Nanobody mutants against shikimate kinase

Target, shikimate kinase: MGPMASGKSSVGFALARILGADFADTDVRIVREHGPIPEIFASLGEDAFRDLEARAVADVLAEEHPNGIVVALGGGAVLRPETRDRIAGHHVVYLEVAWEDVAPRLVGSEDRPLLHGQAEASWRELMEQRRPVYETVATLKVHAAGGTADEVAQTVADQLIPLQKELTRERRH

Starting nanobody (VHH): DVQLQESGGGLVQAGGSLRLSCAASGSISRFDILGWWRQAPGKEREFVARILNGRYTKLADSVKGRFTISIDSAENTLALQMNRLKPEDTAVYYCFALDYREYWGQGTQVTVSS

Backbone model:
Amino acid sequence: MGPMASGKSSVGFALARILGADFADTDVRIVREHGPIPEIFASLGEDAFRDLEARAVADVLAEEHPNGIVVALGGGAVLRPETRDRIAGHHVVYLEVAWEDVAPRLVGSEDRPLLHGQAEASWRELMEQRRPVYETVATLKVHAAGGTADEVAQTVADQLIPLQKELTRERRH
Amino acid sequence: DVQLQESGGGLVQAGGSLRLSCAASGSISRFDILGWWRQAPGKEREFVARILNGRYTKLADSVKGRFTISIDSAENTLALQMNRLKPEDTAVYYCFALDYREYWGQGTQVTVSS
């Protein structure tokens, strides 16, 4: 998991390849089934989106993944206690990023309704609000300091392999 | 509506031990995350330890092997047992609880003299 534009989907995909596991992005699943996230917020509100988000996590984890799975969570997914309970006992990786690392990705990200025209100020406020939740939920924190998705994924894999056989955002069926 | 109150802080020599407690005004079992954070002078508040669903513990690397987090259901308190204390552990320690909202205590000072 990680904040918006942290590269969590790209890192998650690369990590799944390193580990020979499946990959899912819960935001992608929501978009496929229900349409663009900004339209969901506008028509149904944030609470409804959080319900869809929690259900997407539950559905992915209920599926069979004989080789394991890496799940990229939306930045707000762990705000729900039911999601925290469902991922409990798994490794949860927090990708920590600085504004300088995410700023290029946030320009033109209109499908991310939690961020607005004072993008840096909004981002810093959101990160400060969420940092206690992210840090307490995570089992591992990795700095994504300017590396490629493959380099960050390798760093994550190197720290996970000594700890156990299964990876953060995976669960055993 | 929920108040968290820390106790057990104080001054201790390096190598010593302290036990912090956090009492809640309501049932502590309502929170799926209970934990401890700390803030040293001039530094940002940093994570120390948490317990998730009364089962899954995590400690910061800097305190692993020295600190233990636990819940006392009979007393409705969260505890932090701190052993082999170092001067670097000097900070204000905050109780943290999470359900749909974050709750923080007022903090208790721990000072470790060398």

The site was a largely helical patch of the target formed by two stretches, Leu79 to Gly89 and Glu128 to Leu140. The nanobody met the first mainly with its CDR loops, and the second with both loop and framework residues. Numbering runs sequentially along each chain rather than following an antibody scheme.

All structures and binding changes here were computed, and none was measured in the lab. Each mutant was built from and compared with the reference, meaning the best design up to that point, initially the starting nanobody. All mutations were in the binder.

Leu52→Phe + Phe96→Val ranked far lower than the reference. Leu52 in CDR2 had rested against the target's Ala88, and Phe96 in CDR3 against its Pro132 and Thr136, but the mutant had no reliable binding pose. Crowding at the first spot or lost nonpolar surface at the second could have been responsible.

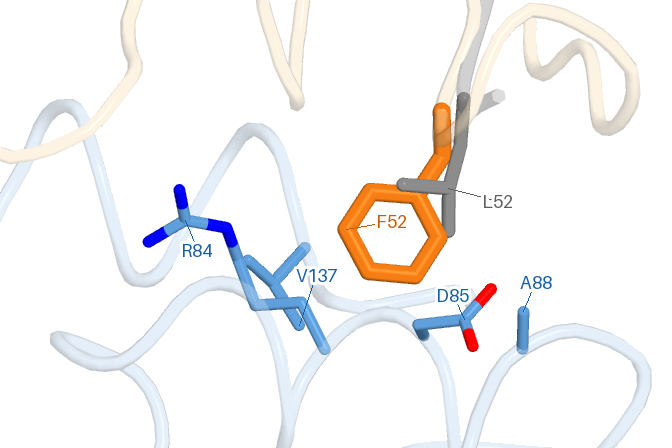
Leu52→Phe laid onto the reference pose near target Arg84, Asp85, Ala88 and Val137, with the old side chain in gray, the new one in orange and target residues in blue. In every panel, a dashed line is a polar contact in that particular model; only those that persist from model to model count as bonds in the text.

With Tyr56→Lys + Lys58→Gly, computed binding went down sharply. In CDR2, Tyr56 had covered the target's Ala88 and Gly89, while Lys58 lay along Ala138 and Thr139 and hydrogen-bonded to the backbone of Glu135 and Ala138. The mutant could not be placed with confidence. It lacked both the ring and the long hydrogen-bond donor at 58, and either loss may have mattered.

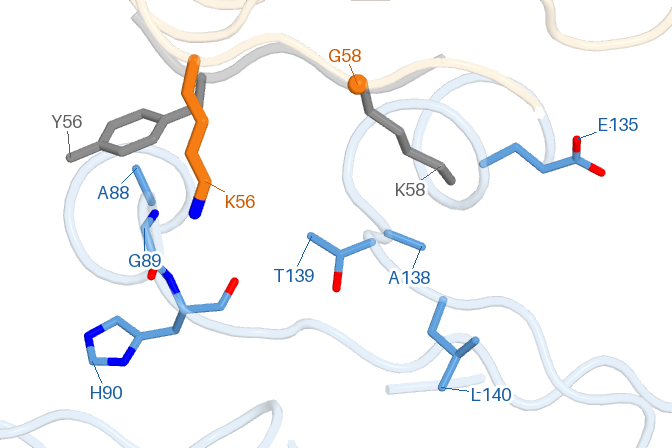
Tyr56→Lys + Lys58→Gly laid onto the reference pose, with target Ala88, Gly89, Glu135, Ala138 and Thr139.

Tyr56→Leu decreased predicted affinity. Leucine still touched the target's Ala88 but no longer reached Gly89, and the binder's Arg50 lost its hydrogen bond to the backbone of target Val137. Alanine and glycine leave a shallow surface, which a flat ring probably covers better than a shorter, branched chain.

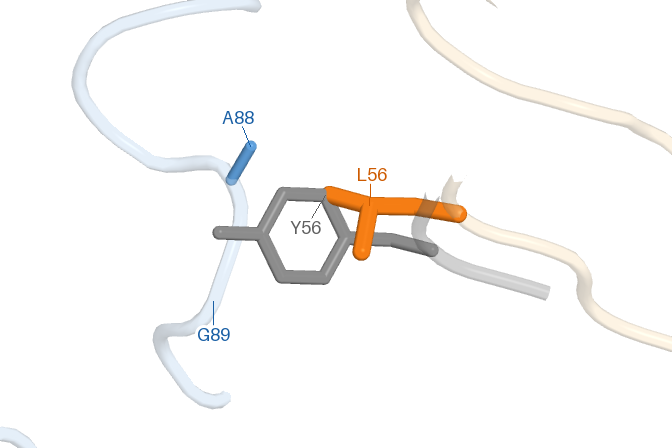
Tyr56→Leu beside target Ala88 and Gly89.

Ile33→Val + Asp99→Ser ranked higher and became the reference. Residue 33 in CDR1 only grazed the target before and after, and residue 99 in CDR3 kept its backbone hydrogen bond to target Arg84. Nearby, the binder's framework Trp37 went from packing against target Thr136 to hydrogen-bonding with it. The smaller side chains may have let the interface settle differently, but the gain could not be assigned to either mutation.

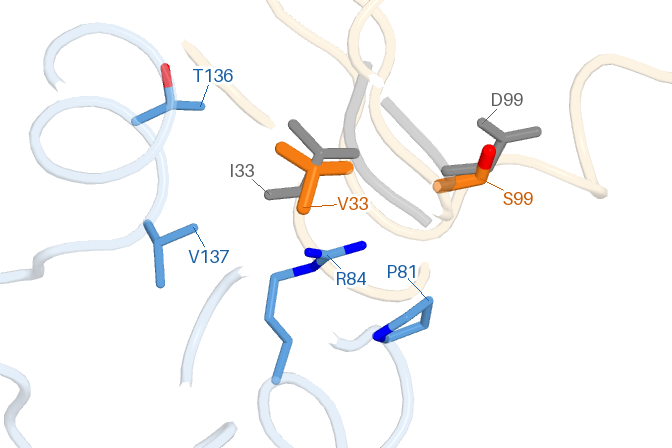
Ile33→Val + Asp99→Ser with target Pro81, Arg84, Thr136 and Val137.

Predicted affinity decreased steeply for Arg50→His + Ser99→Leu. Arg50 in CDR2 had leaned on the target's Thr136 and donated hydrogen bonds to the backbone of Thr136 and Val137, and Ser99 had bonded to Arg84 through its own backbone. No dependable pose remained. Histidine was probably too short to stand in for arginine, although the bulkier residue at 99 may also have interfered.

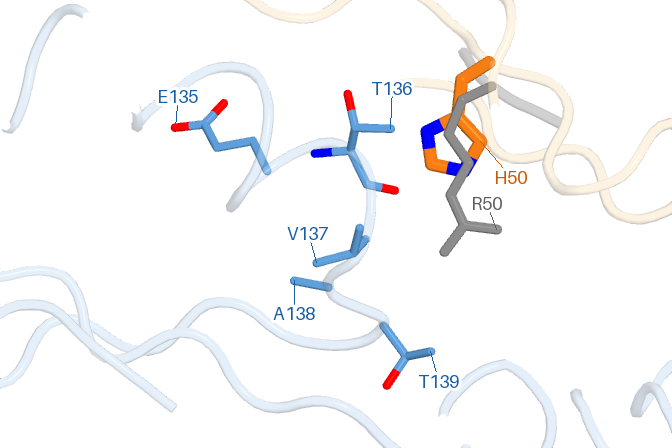
Arg50→His with the target stretch from Glu135 to Thr139.

Arg50→Leu + Leu98→Asp sent computed binding far down, again leaving the pose uncertain. A leucine side chain cannot donate the hydrogen bonds that Arg50 made. In CDR3, Leu98 had nestled against the target's Arg84 and Val133, where aspartate would offer less nonpolar surface and be costly to bury. Either change could account for the drop.

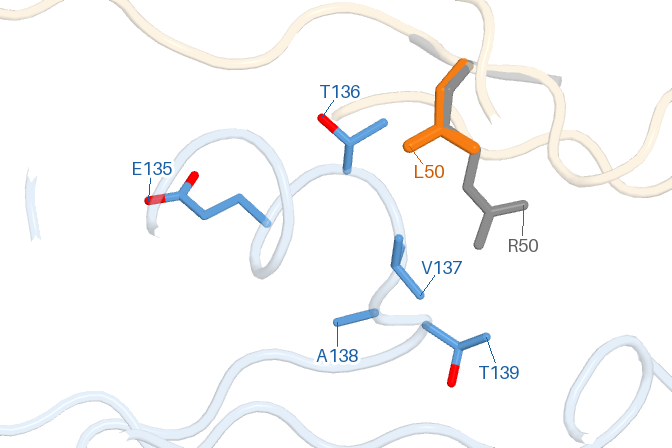
Arg50→Leu laid onto the reference pose, with target Glu135 to Thr139.

Tyr56→Arg ranked lower. Arginine kept the contact with the target's Ala88 and gave up Gly89, suggesting that length could not replace the ring. The binder's Glu44 also came close to target Glu128, a like-charge pairing that may have added to the cost.

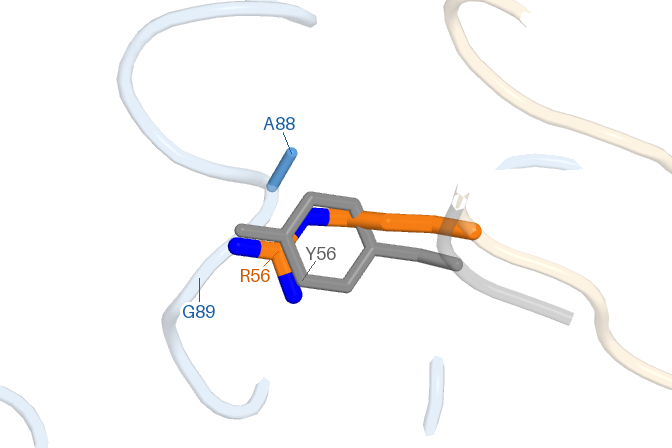
Tyr56→Arg beside target Ala88 and Gly89.

Phe96→Asn brought a large decrease in predicted affinity. The phenyl ring had sat on the target's Pro132 and Thr136, whereas the mutant had no well-defined pose. A small polar amide was presumably a poor partner for the proline ring and the threonine methyl group.

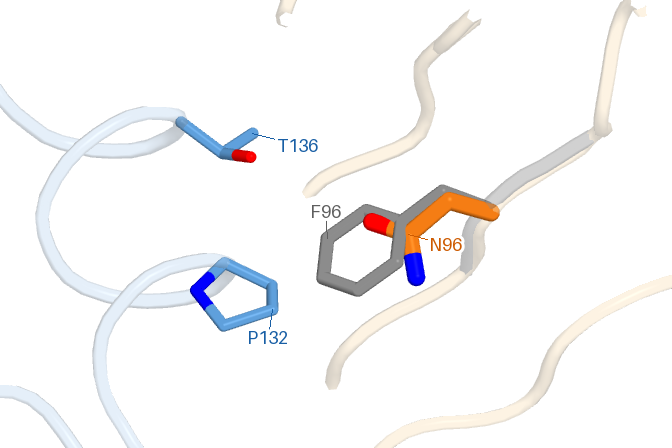
Phe96→Asn laid onto the reference pose, with target Pro132 and Thr136.

Leu52→Ile + Ser99→Gly left computed binding about the same, and the reference was kept. Isoleucine only brushed the target's Ala88 and Val137, while the binder's Arg50 picked up a hydrogen bond to the backbone of target Ala138. Glycine preserved the bond to target Arg84, as expected of an interaction made by the main chain.

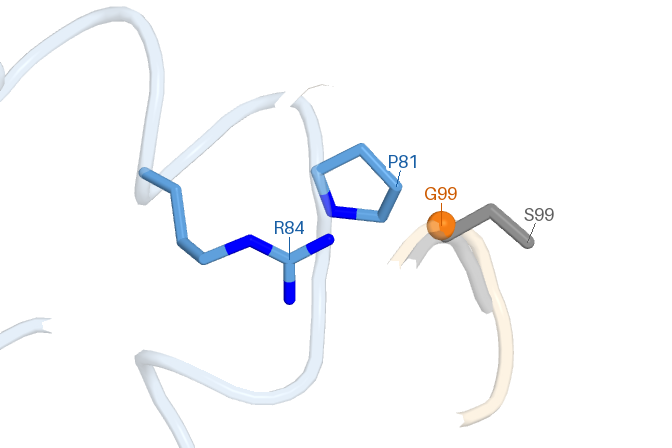
Ser99→Gly with target Pro81 and Arg84.

For Tyr56→Gln, computed binding went down a long way. Glutamine held on to the target's Ala88 but not Gly89, and a new contact between the binder's Trp37 and target Arg131 did not compensate. The missing ring was again a likely cause, though the contacts did not explain why glutamine fared worse than leucine or arginine.

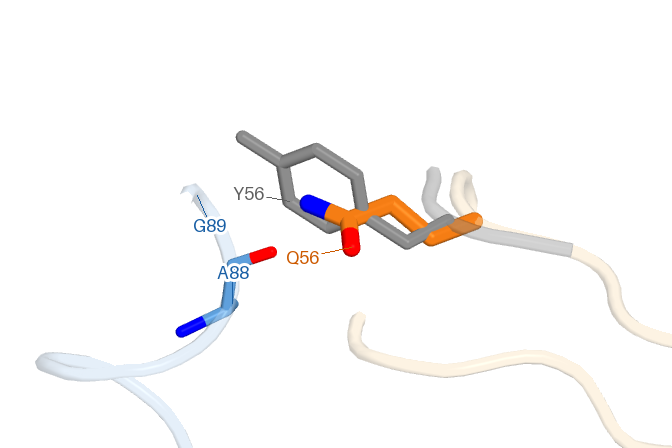
Tyr56→Gln beside target Ala88 and Gly89.

Leu52→Ala ranked far lower. Leucine had packed against the target's Ala88, and with only a methyl group in its place the nanobody had no trustworthy pose. Since the isoleucine-containing mutant had held its rank with a looser contact, the position seemed to need nonpolar bulk more than an exact fit.

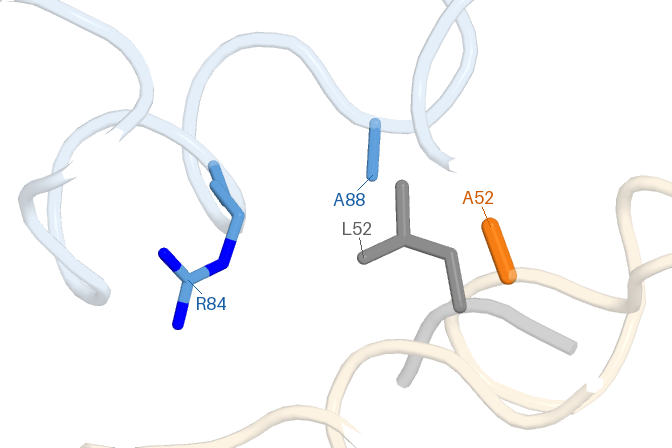
Leu52→Ala with target Arg84 and Ala88.

Glu102→Tyr increased predicted affinity and was carried forward as the new reference. The CDR3 glutamate had made only glancing contact with the target's Gln129, Pro132 and Val133. Tyrosine packed against all of them and hydrogen-bonded to the backbone of Gln129. A ring with a polar tip plausibly suited this partly nonpolar helix face better than a carboxylate, enough to outweigh the loss of a backbone hydrogen bond between the binder's Arg45 and target Arg131.

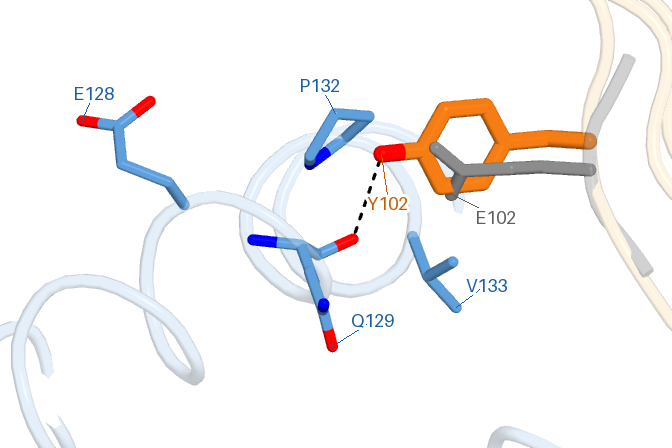
Glu102→Tyr with target Glu128, Gln129, Pro132 and Val133.

Arg50→Asn + Lys58→Arg ranked much lower. In the reference, Arg50 bonded to the target backbone at Thr136 and Val137, and Lys58 did so at Ala138 while also touching Thr139. The mutant's placement was unreliable. Asparagine likely lacked the reach, and the broader arginine tip may not have fitted at 58, but the two effects could not be separated.

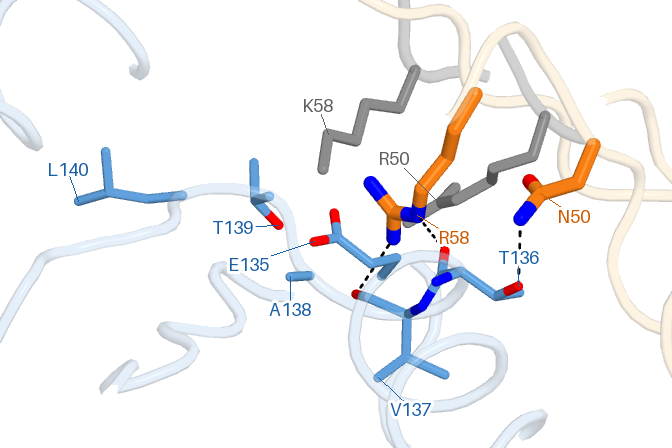
Arg50→Asn + Lys58→Arg with the target stretch from Glu135 to Leu140.

Phe96→Leu made essentially no difference to predicted affinity and was not kept. Leucine touched the target's Pro132 and Thr136 more lightly than the ring had, and the binder's Tyr100 gained a hydrogen bond to target Glu82. Set beside the asparagine result, this suggested that hydrophobic bulk mattered more here than aromaticity.

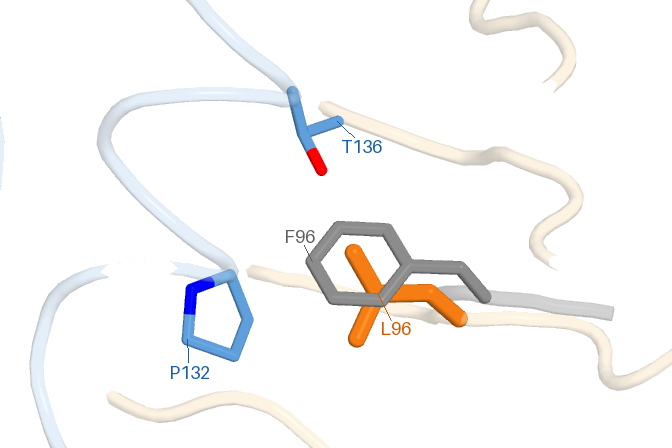
Phe96→Leu with target Pro132 and Thr136.

Tyr56→Phe ranked about level with the reference, which stayed in place. Phenylalanine covered the target's Ala88 and Gly89 just as tyrosine had. The ring therefore appeared to do the work, with the hydroxyl dispensable.

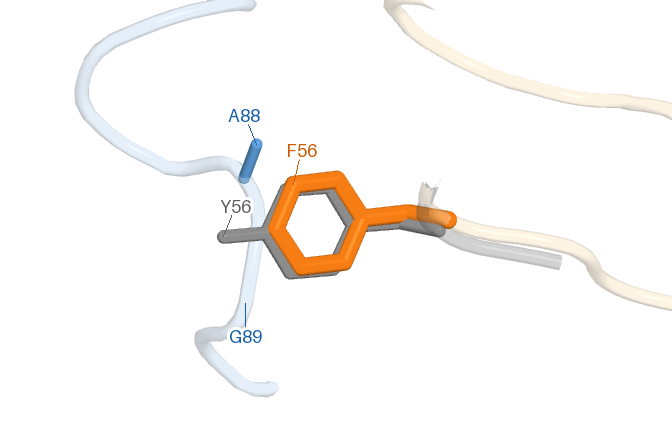
Tyr56→Phe beside target Ala88 and Gly89.

The best design overall was Ile33→Val + Asp99→Ser + Glu102→Tyr. It ranked far higher than the starting nanobody and had a confidently predicted interface.

Final nanobody: DVQLQESGGGLVQAGGSLRLSCAASGSISRFDVLGWWRQAPGKEREFVARILNGRYTKLADSVKGRFTISIDSAENTLALQMNRLKPEDTAVYYCFALSYRYYWGQGTQVTVSS

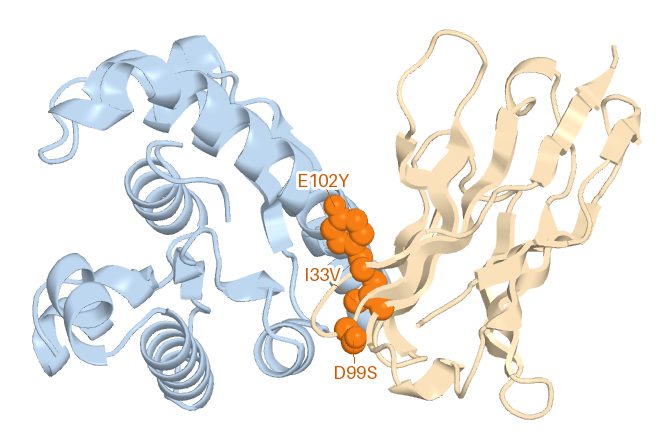
The final complex, with the target in pale blue, the binder in pale orange and the side chains that differ from the start as orange spheres.

For this target, the predictions favored nonpolar cover over the surface around Pro132, Val133 and Thr136. The binder supplied it with a large hydrophobic residue at 96 (Phe or Leu), Leu98, and the framework aromatics Trp37, Phe47 and Trp104, extended by Tyr102 reaching to target Gln129. Over the target's Ala88 and Gly89, they favored an aromatic ring at binder position 56, with a sizeable aliphatic residue at 52 against Ala88.

On the polar side, the binder's long donors Arg50 and Lys58 engaged the target backbone from Thr136 to Ala138. Every mutant that replaced either ranked far lower, though always with a second mutation present. Binder Asp32 formed a salt bridge with target Arg84 and Asn53 a hydrogen bond with target Asp85, but neither was varied. Position 99 bonded through its backbone and accommodated Ser or Gly, in each case alongside another change. The substitutions that the predictions most clearly disfavored were a non-aromatic residue at 56, alanine at 52 and a small polar residue at 96.